A histidine on a helix of the target, a bacterial DUF4258 domain-containing protein, meets both the heavy and light chains of the starting antibody Fv. All structures and binding outcomes here are computed predictions, with no assay behind them.

Target: MVDIETIQKRVQDGNYLVKSHAIIHALKEGFERQHIIEAVLNGKIIEEYPDSERVLICGNAILAKDVDIYLHVVCEYADPVYIEFVTAYIPDEIEWEKPPFKRRKR

Starting design: VH: QVQLQQSGAELVKPGASVKLSCKASGYSFLAHPMQWVKQRPGQGLEWIGEIYPINRGTNYNQKFKGKATLTVDTSSSTAYMQLSSLTSEDSAVYYCANSYKLNTYWGQGTTLTVSS VL: DVVMTQTPLSLPVSLGDQASISCRSSQSLVVENGVSYLHWYLQKPGQSPKLLIYKVSNRASGVPDRFSGSGSGTDFTLKISRVEAEDLGVYFCSQDSFVPVTFGGGTKLEIK

A model of the two together, with the target as the first chain:
């Protein structure tokens, strides 16, 4: 089990990895690696996948002056040194509440 | 225990479409992209693309855009690949894999034969 | 696309021999964090590929220590210190630093 502070400290220390897979995905949605990092650093764990040593983090990122969004970031914490950013996306308003920390009930 | 169970062999005619399935168990399906790989006899491996179940985002190898369509059903933890406008060049073994983490789990493969 | 070139295509050995397989990429696999996503797989006849080595030199869980990976930039090597019968099959390198993911053409490790 990992907590958000452990993840945030590794990210603050520069101990993270971003693969081109995640960056390409981010660019398709209109945000960049810096926004992924920002969202993690101010975010909260909203779902856990311990069998995979992964978590879903929700946090805020500033895209431009007076423009901010919430991002979801899937992080892997299996490596003893690095946090790996698996993917990131803008949460769908149909599936997620506002702000998007919980899934909507059906 | 992580398992990827693929659908059975397919024998199809040129010009048809086929939908291959890959049912995942033993891990958090939402947390991992699902990869698809083609292997023709005596030839190497070709990456087709990937799908992220958590938001259904995809990345395709440009060679397979228009040929392959990746989807998921998160309620059944199943990934699908549809191959359209089949030709003999599509005859191959197709694998699903969860290879992002490098502790990859591959399905057993689905053999597709496209024959007149 | 990054082209992955493996040599040799076929590697006949005797049991107990050391084996060495080369993989070369058409461009550096080092990404901005200094890591190279270069992996090695073994595919035995009639089976799916299995991961042996990830990120150049890390053995996957359950992989014997007679397997080792090394290299940097564009040149990578897989070594088997003492070949056993269970090691026979086709070895593939792959790169996952860039999309699309690409694979080497394979090296068949077989008994002389």
């Amino acid at each position: 089990m990992v907590d958000i502070e452990t993840i945030q400290k590794r990210v603050q220390d520069g101990n993270y990895l971003v693969k081109s897979h995640a960056i390409i995905h981010a660019l398709k949605e209109g945000f960049e690696r810096q926004h992924i990092i920002e969202a993690v650093l101010n975010g909260k764990i909203i779902e856990e996948y311990p069998d995979s040593e992964r978590v879903l983090i929700c946090g805020n990122a500033i895209l431009a002056k007076d423009v901010d969004i919430y991002l979801h970031v899937v992080c892997e914490y299996a490596d003893p040194v690095y946090i790996e950013f698996v993917t990131a996306y803008i949460p769908d308003e149909i599936e997620w509440e506002k702000p998007p920390f919980k899934r909507r009930k059906r | 225990q992580v398992q990827l169970q693929q659908s059975g062999a397919e024998l199809v005619k040129p010009g048809a479409s086929v939908k291959l399935s890959c049912k995942a168990s033993g891990y958090s399906f939402l947390a991992h992209p699902m990869q698809w790989v083609k292997q023709r006899p005596g030839q190497g491996l070709e990456w087709i693309g990937e799908i992220y179940p958590i938001n259904r985002g995809t990345n395709y190898n440009q060679k397979f855009k228009g040929k392959a369509t990746l989807t998921v059903d998160t309620s059944s933890s199943t990934a699908y690949m549809q191959l359209s406008s089949l030709t003999s060049e599509d005859s191959a073994v197709y694998y699903c894999a969860n290879s992002y983490k490098l502790n990859t789990y591959w399905g057993q493969g689905t053999t597709l034969t496209v024959s007149s | 696309d990054v082209v992955m070139t493996q040599t040799p295509l076929s590697l006949p050995v005797s049991l107990g021999d050391q084996a060495s397989i080369s993989c070369r990429s058409s461009q550096s696999l080092v990404v901005e964090n200094g890591v190279s996503y270069l992996h090695w797989y073994l595919q035995k006849p009639g089976q799916s590929p299995k991961l042996l080595i990830y990120k150049v030199s890390n053995r996957a869980s359950g992989v014997p220590d007679r397997f080792s990976g090394s290299g940097s930039g564009t040149d990578f090597t897989l070594k088997i210190s003492r070949v056993e019968a269970e090691d026979l099959g086709v070895y593939f390198c792959s790169q996952d630093s860039f999309v699309p993911v690409t694979f080497g053409g394979g090296t068949k490790l077989e008994i002389k």

Numbering is sequential along each chain. Each variant is compared with the working design, the best so far.

## Variant 1

Assume heavy Ile54Met + Asn55Arg are introduced. Is binding predicted to drop?

Result: Yes, sharply. Ile54 packs against target Leu56, Val74 and Tyr89, while Asn55 hydrogen-bonds to target His25. The variant yields no reliable pose; either longer side chain may crowd this patch.

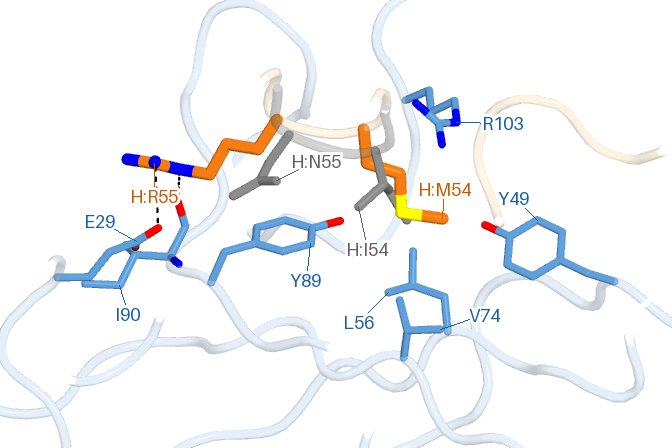
Heavy Ile54Met + Asn55Arg near target Leu56, Val74 and Tyr89, with old side chains gray, new ones orange and target residues blue. Only one of the repeated predictions is pictured each time, with dashes for its possible hydrogen bonds; the text counts only contacts that most of the models share.

## Variant 2

Is any binding benefit expected from light Val101Tyr?

Result: None; it is a large predicted liability. Valine only grazes target His21. With tyrosine, the complex cannot be modelled confidently, perhaps because the ring lacks room.

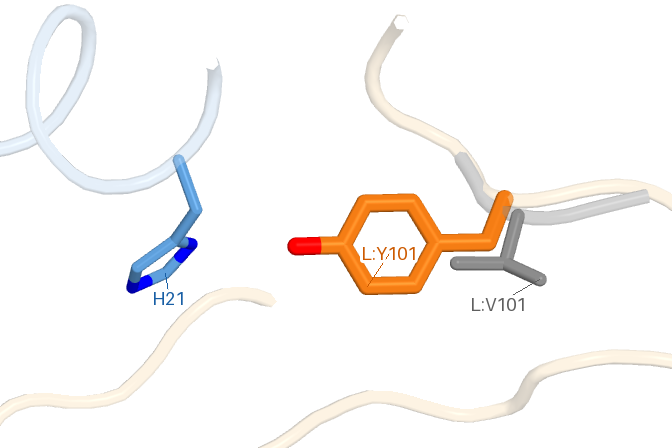
Light Val101Tyr beside target His21.

## Variant 3

Does heavy Leu30Ser + Asn59Leu leave binding better or worse?

Result: Worse, by prediction. Position 30 brushes target Arg103 either way. Leu59 trades a hydrogen bond to target Lys28 for packing on His21, Ile24 and His25, and heavy Ile54 loses target Val74. The polar loss may matter, but neither mutation is isolated.

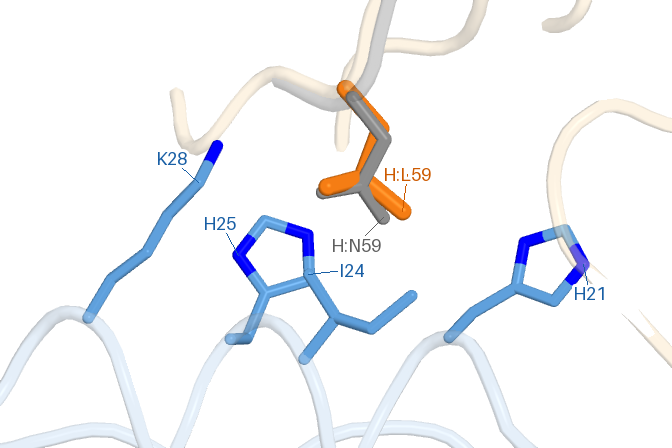
Heavy Asn59Leu with target His21, Ile24, His25 and Lys28.

## Variant 4

Does light Phe98Met make a better or a worse binder?

Result: Neither; predicted binding stays comparable. Both side chains only skim target Ser20, so little seems to depend on the ring. The working design keeps phenylalanine.

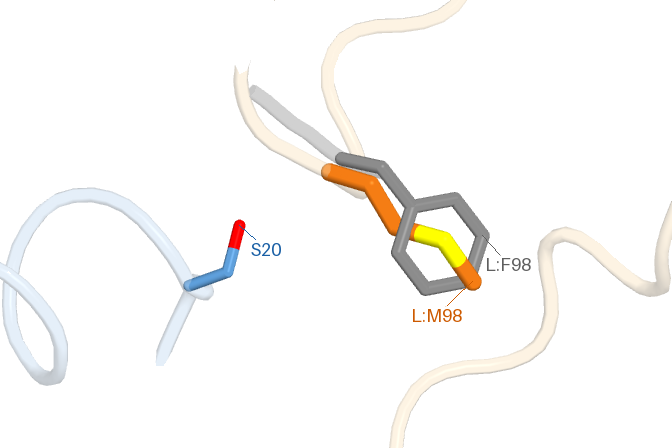
Light Phe98Met beside target Ser20.

## Variant 5

Is complex formation favoured or disfavoured by heavy Ala31Pro + Tyr100Thr?

Result: Strongly favoured in the model. Pro31 keeps alanine's packing on target Tyr49 and backbone hydrogen bond to Arg54, and adds packing on Arg54. Heavy Ser28 gains a backbone hydrogen bond to target Asp51. Position 100 has no steady target contact before or after. Proline may stiffen the loop helpfully, though the pair leaves credit uncertain. Both mutations enter the working design.

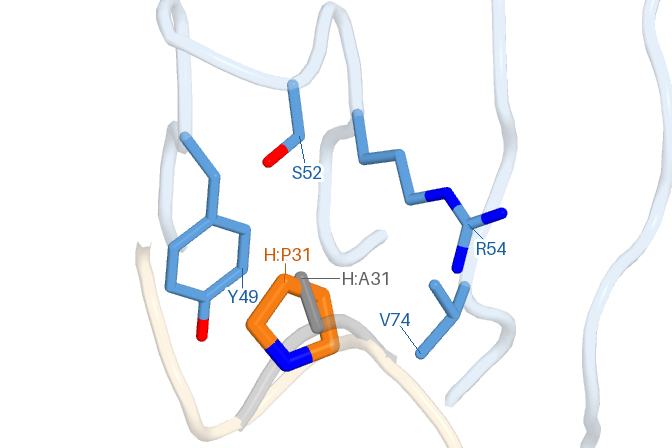
Heavy Ala31Pro with target Tyr49, Ser52 and Arg54.

## Variant 6

Suppose heavy Asn59Asp is made. Is binding predicted to fall?

Result: Yes. Aspartate turns the hydrogen bond with target Lys28 into a salt bridge and also engages His25. These contacts do not explain the loss, though stripping water from a charged group can cost more than pairing repays.

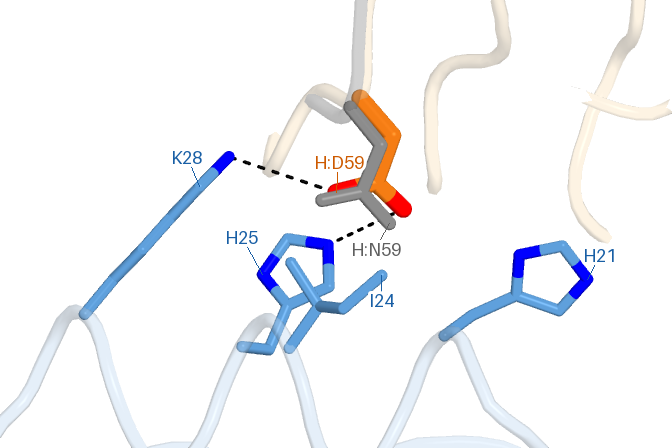
Heavy Asn59Asp with target His25 and Lys28.

## Variant 7

Does heavy His32Glu + light Val99Thr bring any benefit?

Result: No predicted benefit, and no harm. Glu32 replaces histidine's hydrogen bonds to target Ser52 and Arg54 with a salt bridge to Arg54. Thr99 hydrogen-bonds to target Ser20 and keeps valine's packing on Ile24, but not on His21. Gains and losses may cancel, and neither mutation is kept.

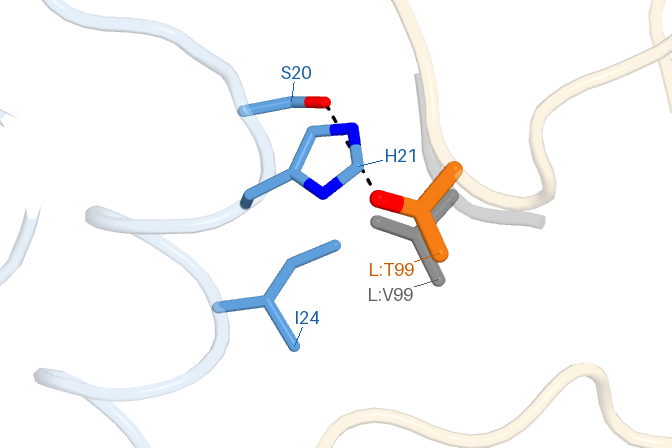
Light Val99Thr with target Ser20, His21 and Ile24.

## Variant 8

Is binding better or worse with heavy Pro31Leu?

Result: Far worse, as predicted. Proline sits against target Tyr49 and Arg54, whereas leucine gives no trustworthy pose. A position that accepts alanine and proline may be too tight for it.

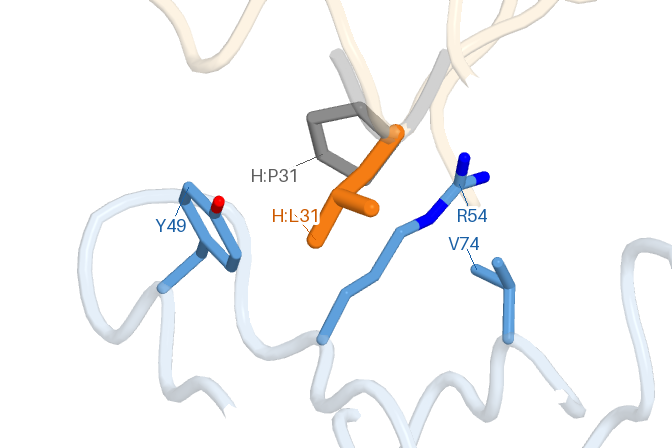
Heavy Pro31Leu near target Tyr49 and Arg54.

## Variant 9

How does the binder fare with heavy Arg56Gln + light Tyr37Trp?

Result: Its predicted binding stays comparable. Gln56 gives up the salt bridge to target Glu95, while Trp37 packs on target Leu17, Lys19 and Glu84, which tyrosine only brushes here. The effects may offset or both be small. Neither mutation is retained.

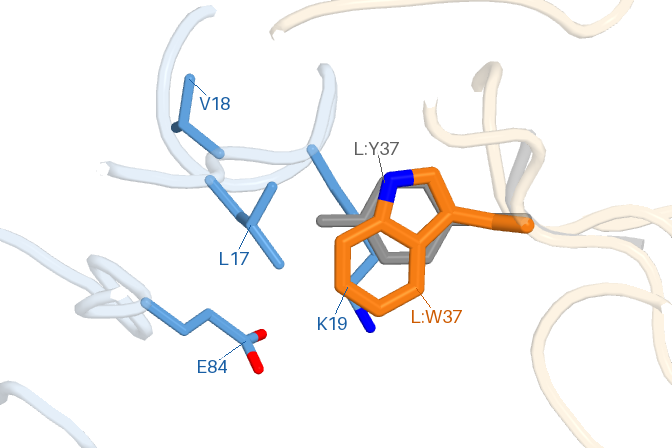
Light Tyr37Trp with target Leu17, Lys19 and Glu84.

## Variant 10

Does light Asp96Glu + Ser97Val favour the complex?

Result: No, the model disfavours it. Asp96 makes only slight contact with target His21 in this comparison, and Glu96 forms a salt bridge to target Lys19. Position 97 keeps its backbone hydrogen bond to target Ser20. The contacts leave the decline unexplained.

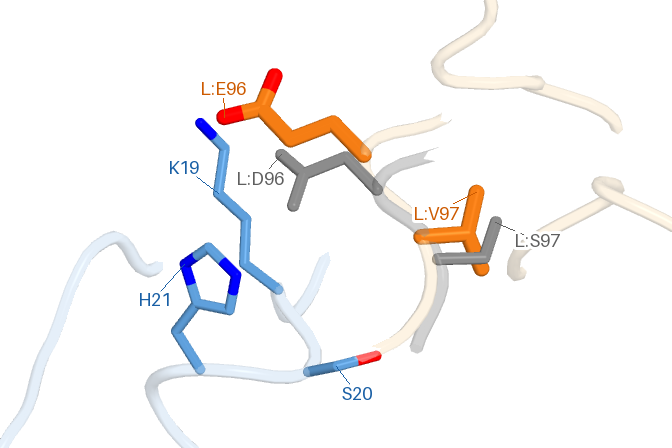
Light Asp96Glu + Ser97Val with target Lys19, Ser20 and His21.

## Variant 11

If heavy Tyr27Arg is introduced, is binding predicted to drop?

Result: Yes, steeply. Both residues hardly reach target Asp51, and arginine forms no salt bridge with it. Contacts gained elsewhere do not account for the drop. The aromatic ring may support the shape of CDR-H1.

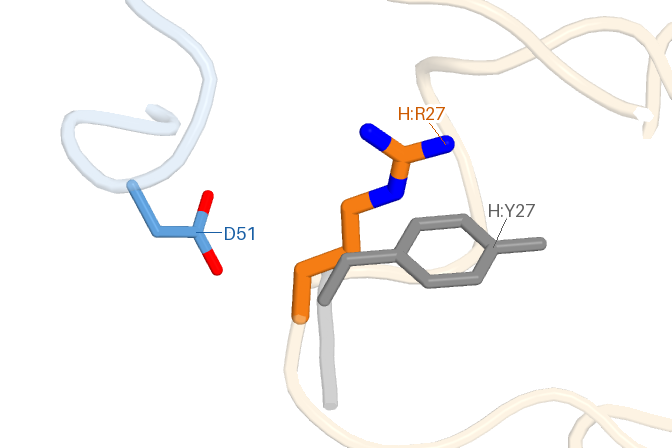
Heavy Tyr27Arg beside target Asp51.

## Variant 12

Is there any gain from heavy Ser28Asn?

Result: None; it is a predicted liability. Serine packs on target Tyr49 and hydrogen-bonds to Asp51 through both backbone and side chain. Asparagine keeps only the packing, suggesting that the short hydroxyl fits this acid better.

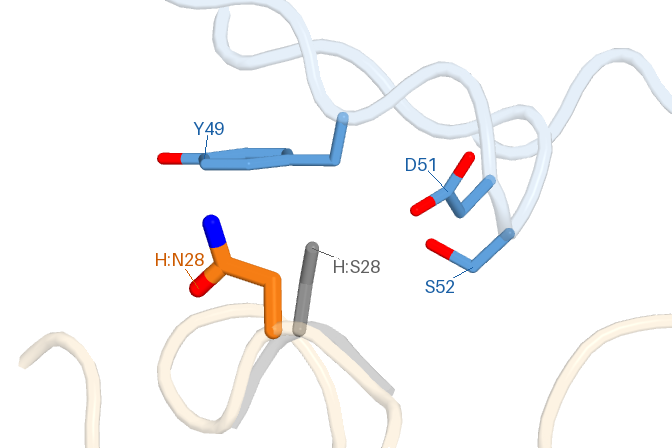
Heavy Ser28Asn with target Tyr49, Asp51 and Ser52.

## Variant 13

Does heavy Ser99Glu leave binding better or worse?

Result: Better, by prediction. Both residues lie at the fringe of contact with target Arg54, so no new bond explains the gain. Longer-range attraction to that positive charge is plausible. Glu99 joins the working design.

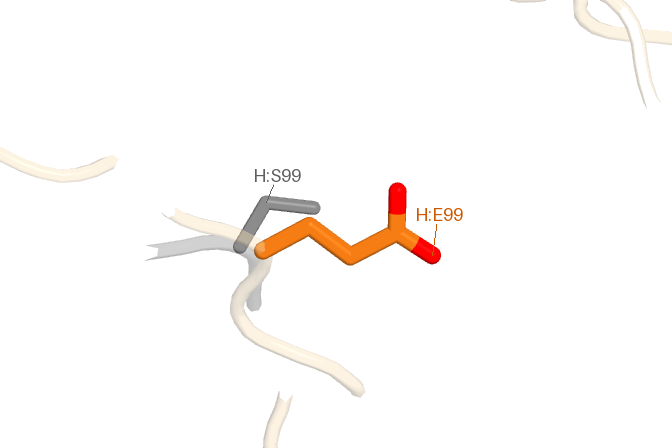
Heavy Ser99Glu, with no target residue close enough to be drawn.

## Variant 14

Would heavy Pro31Ala make a better or a worse binder?

Result: A worse one in the model. Alanine keeps the contact with target Tyr49 and the backbone hydrogen bond to Arg54, but no longer packs on Arg54. A new salt bridge from heavy Lys101 to target Glu53 does not compensate. Because Thr100 remains, this reversal shows that proline itself contributes.

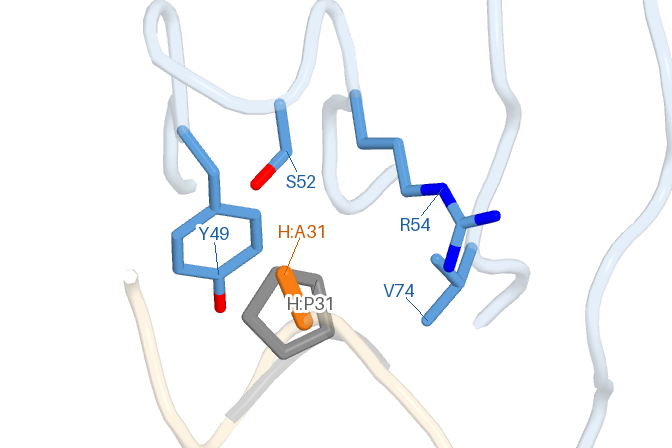
Heavy Pro31Ala with target Tyr49 and Arg54.

## Variant 15

Is the complex favoured or disfavoured by light Val35Leu?

Result: Disfavoured, as computed. Both residues pack on target Leu17, but light Glu32 loses its own contact there, and light Asp96 and Ser97 lose backbone hydrogen bonds to target His21 and Ser20. Despite gains elsewhere, the extra bulk may displace the light loops.

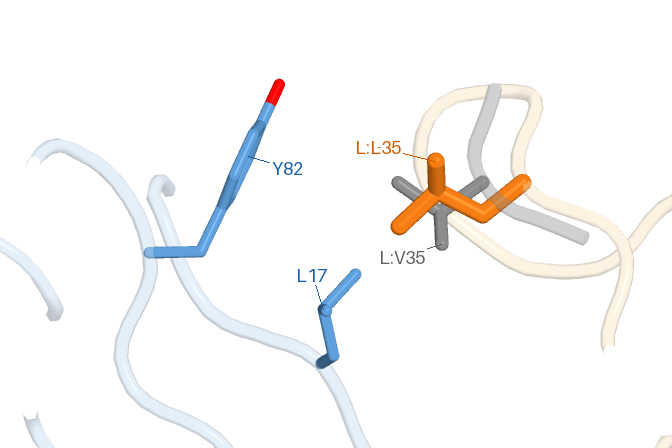
Light Val35Leu with target Leu17 and Tyr82.

## Variant 16

Assume heavy Tyr27Lys + light Val99Leu are introduced. Is binding predicted to weaken?

Result: Yes, greatly. Lys27 packs on target Asp51 and hydrogen-bonds to its backbone, more contact than tyrosine makes. Leu99 keeps valine's contacts with target Ser20, His21 and Ile24, while light Glu32 loses target Leu17. Variant 11 casts suspicion on removing Tyr27, but Leu99 may share the blame.

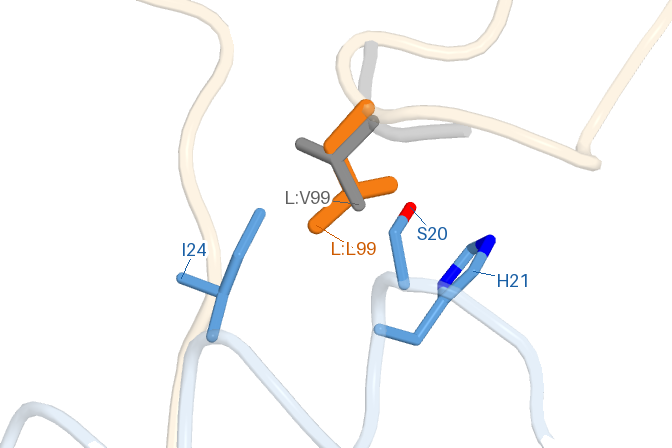
Light Val99Leu with target Ser20, His21 and Ile24.

## What the target wants

The best design is variant 13, carrying heavy Ala31Pro + Ser99Glu + Tyr100Thr. It has a confidently modelled interface and is predicted to bind far better than the start.

Final design: VH: QVQLQQSGAELVKPGASVKLSCKASGYSFLPHPMQWVKQRPGQGLEWIGEIYPINRGTNYNQKFKGKATLTVDTSSSTAYMQLSSLTSEDSAVYYCANETKLNTYWGQGTTLTVSS VL: DVVMTQTPLSLPVSLGDQASISCRSSQSLVVENGVSYLHWYLQKPGQSPKLLIYKVSNRASGVPDRFSGSGSGTDFTLKISRVEAEDLGVYFCSQDSFVPVTFGGGTKLEIK

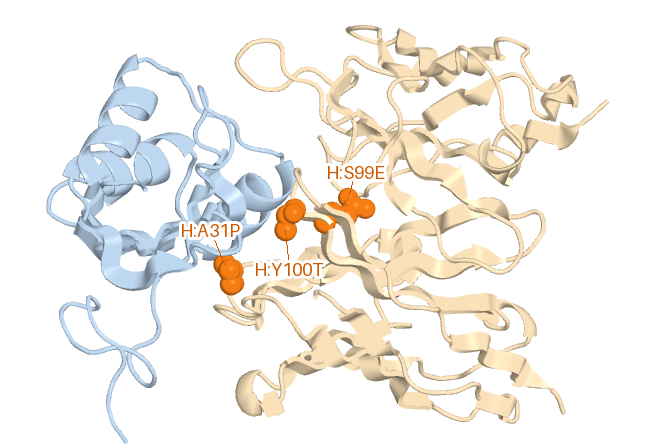
The final complex, with target pale blue, binder pale orange and side chains that differ from the start as orange spheres.

Around target Tyr49, Asp51 and Arg54, the predictions favour a compact heavy-chain loop, with serine at 28 to hydrogen-bond, proline at 31 to pack and tyrosine at 27 as likely support. They also favour acidic heavy Glu99 near Arg54. Heavy Ile54 covers the hydrophobic patch of target Leu56, Val74 and Tyr89, while neutral, polar heavy Asn55 and Asn59 meet the helix bearing His21 and His25.

On the light chain, the predictions favour small hydrophobic Val35 against target Leu17 and keeping Asp96 and Ser97 along target Lys19, Ser20 and His21. They argue against added bulk at heavy 31, light 35 and light 101, and against a basic residue at heavy 27. An extra salt bridge is no guarantee of a predicted gain, as heavy Asp59 shows.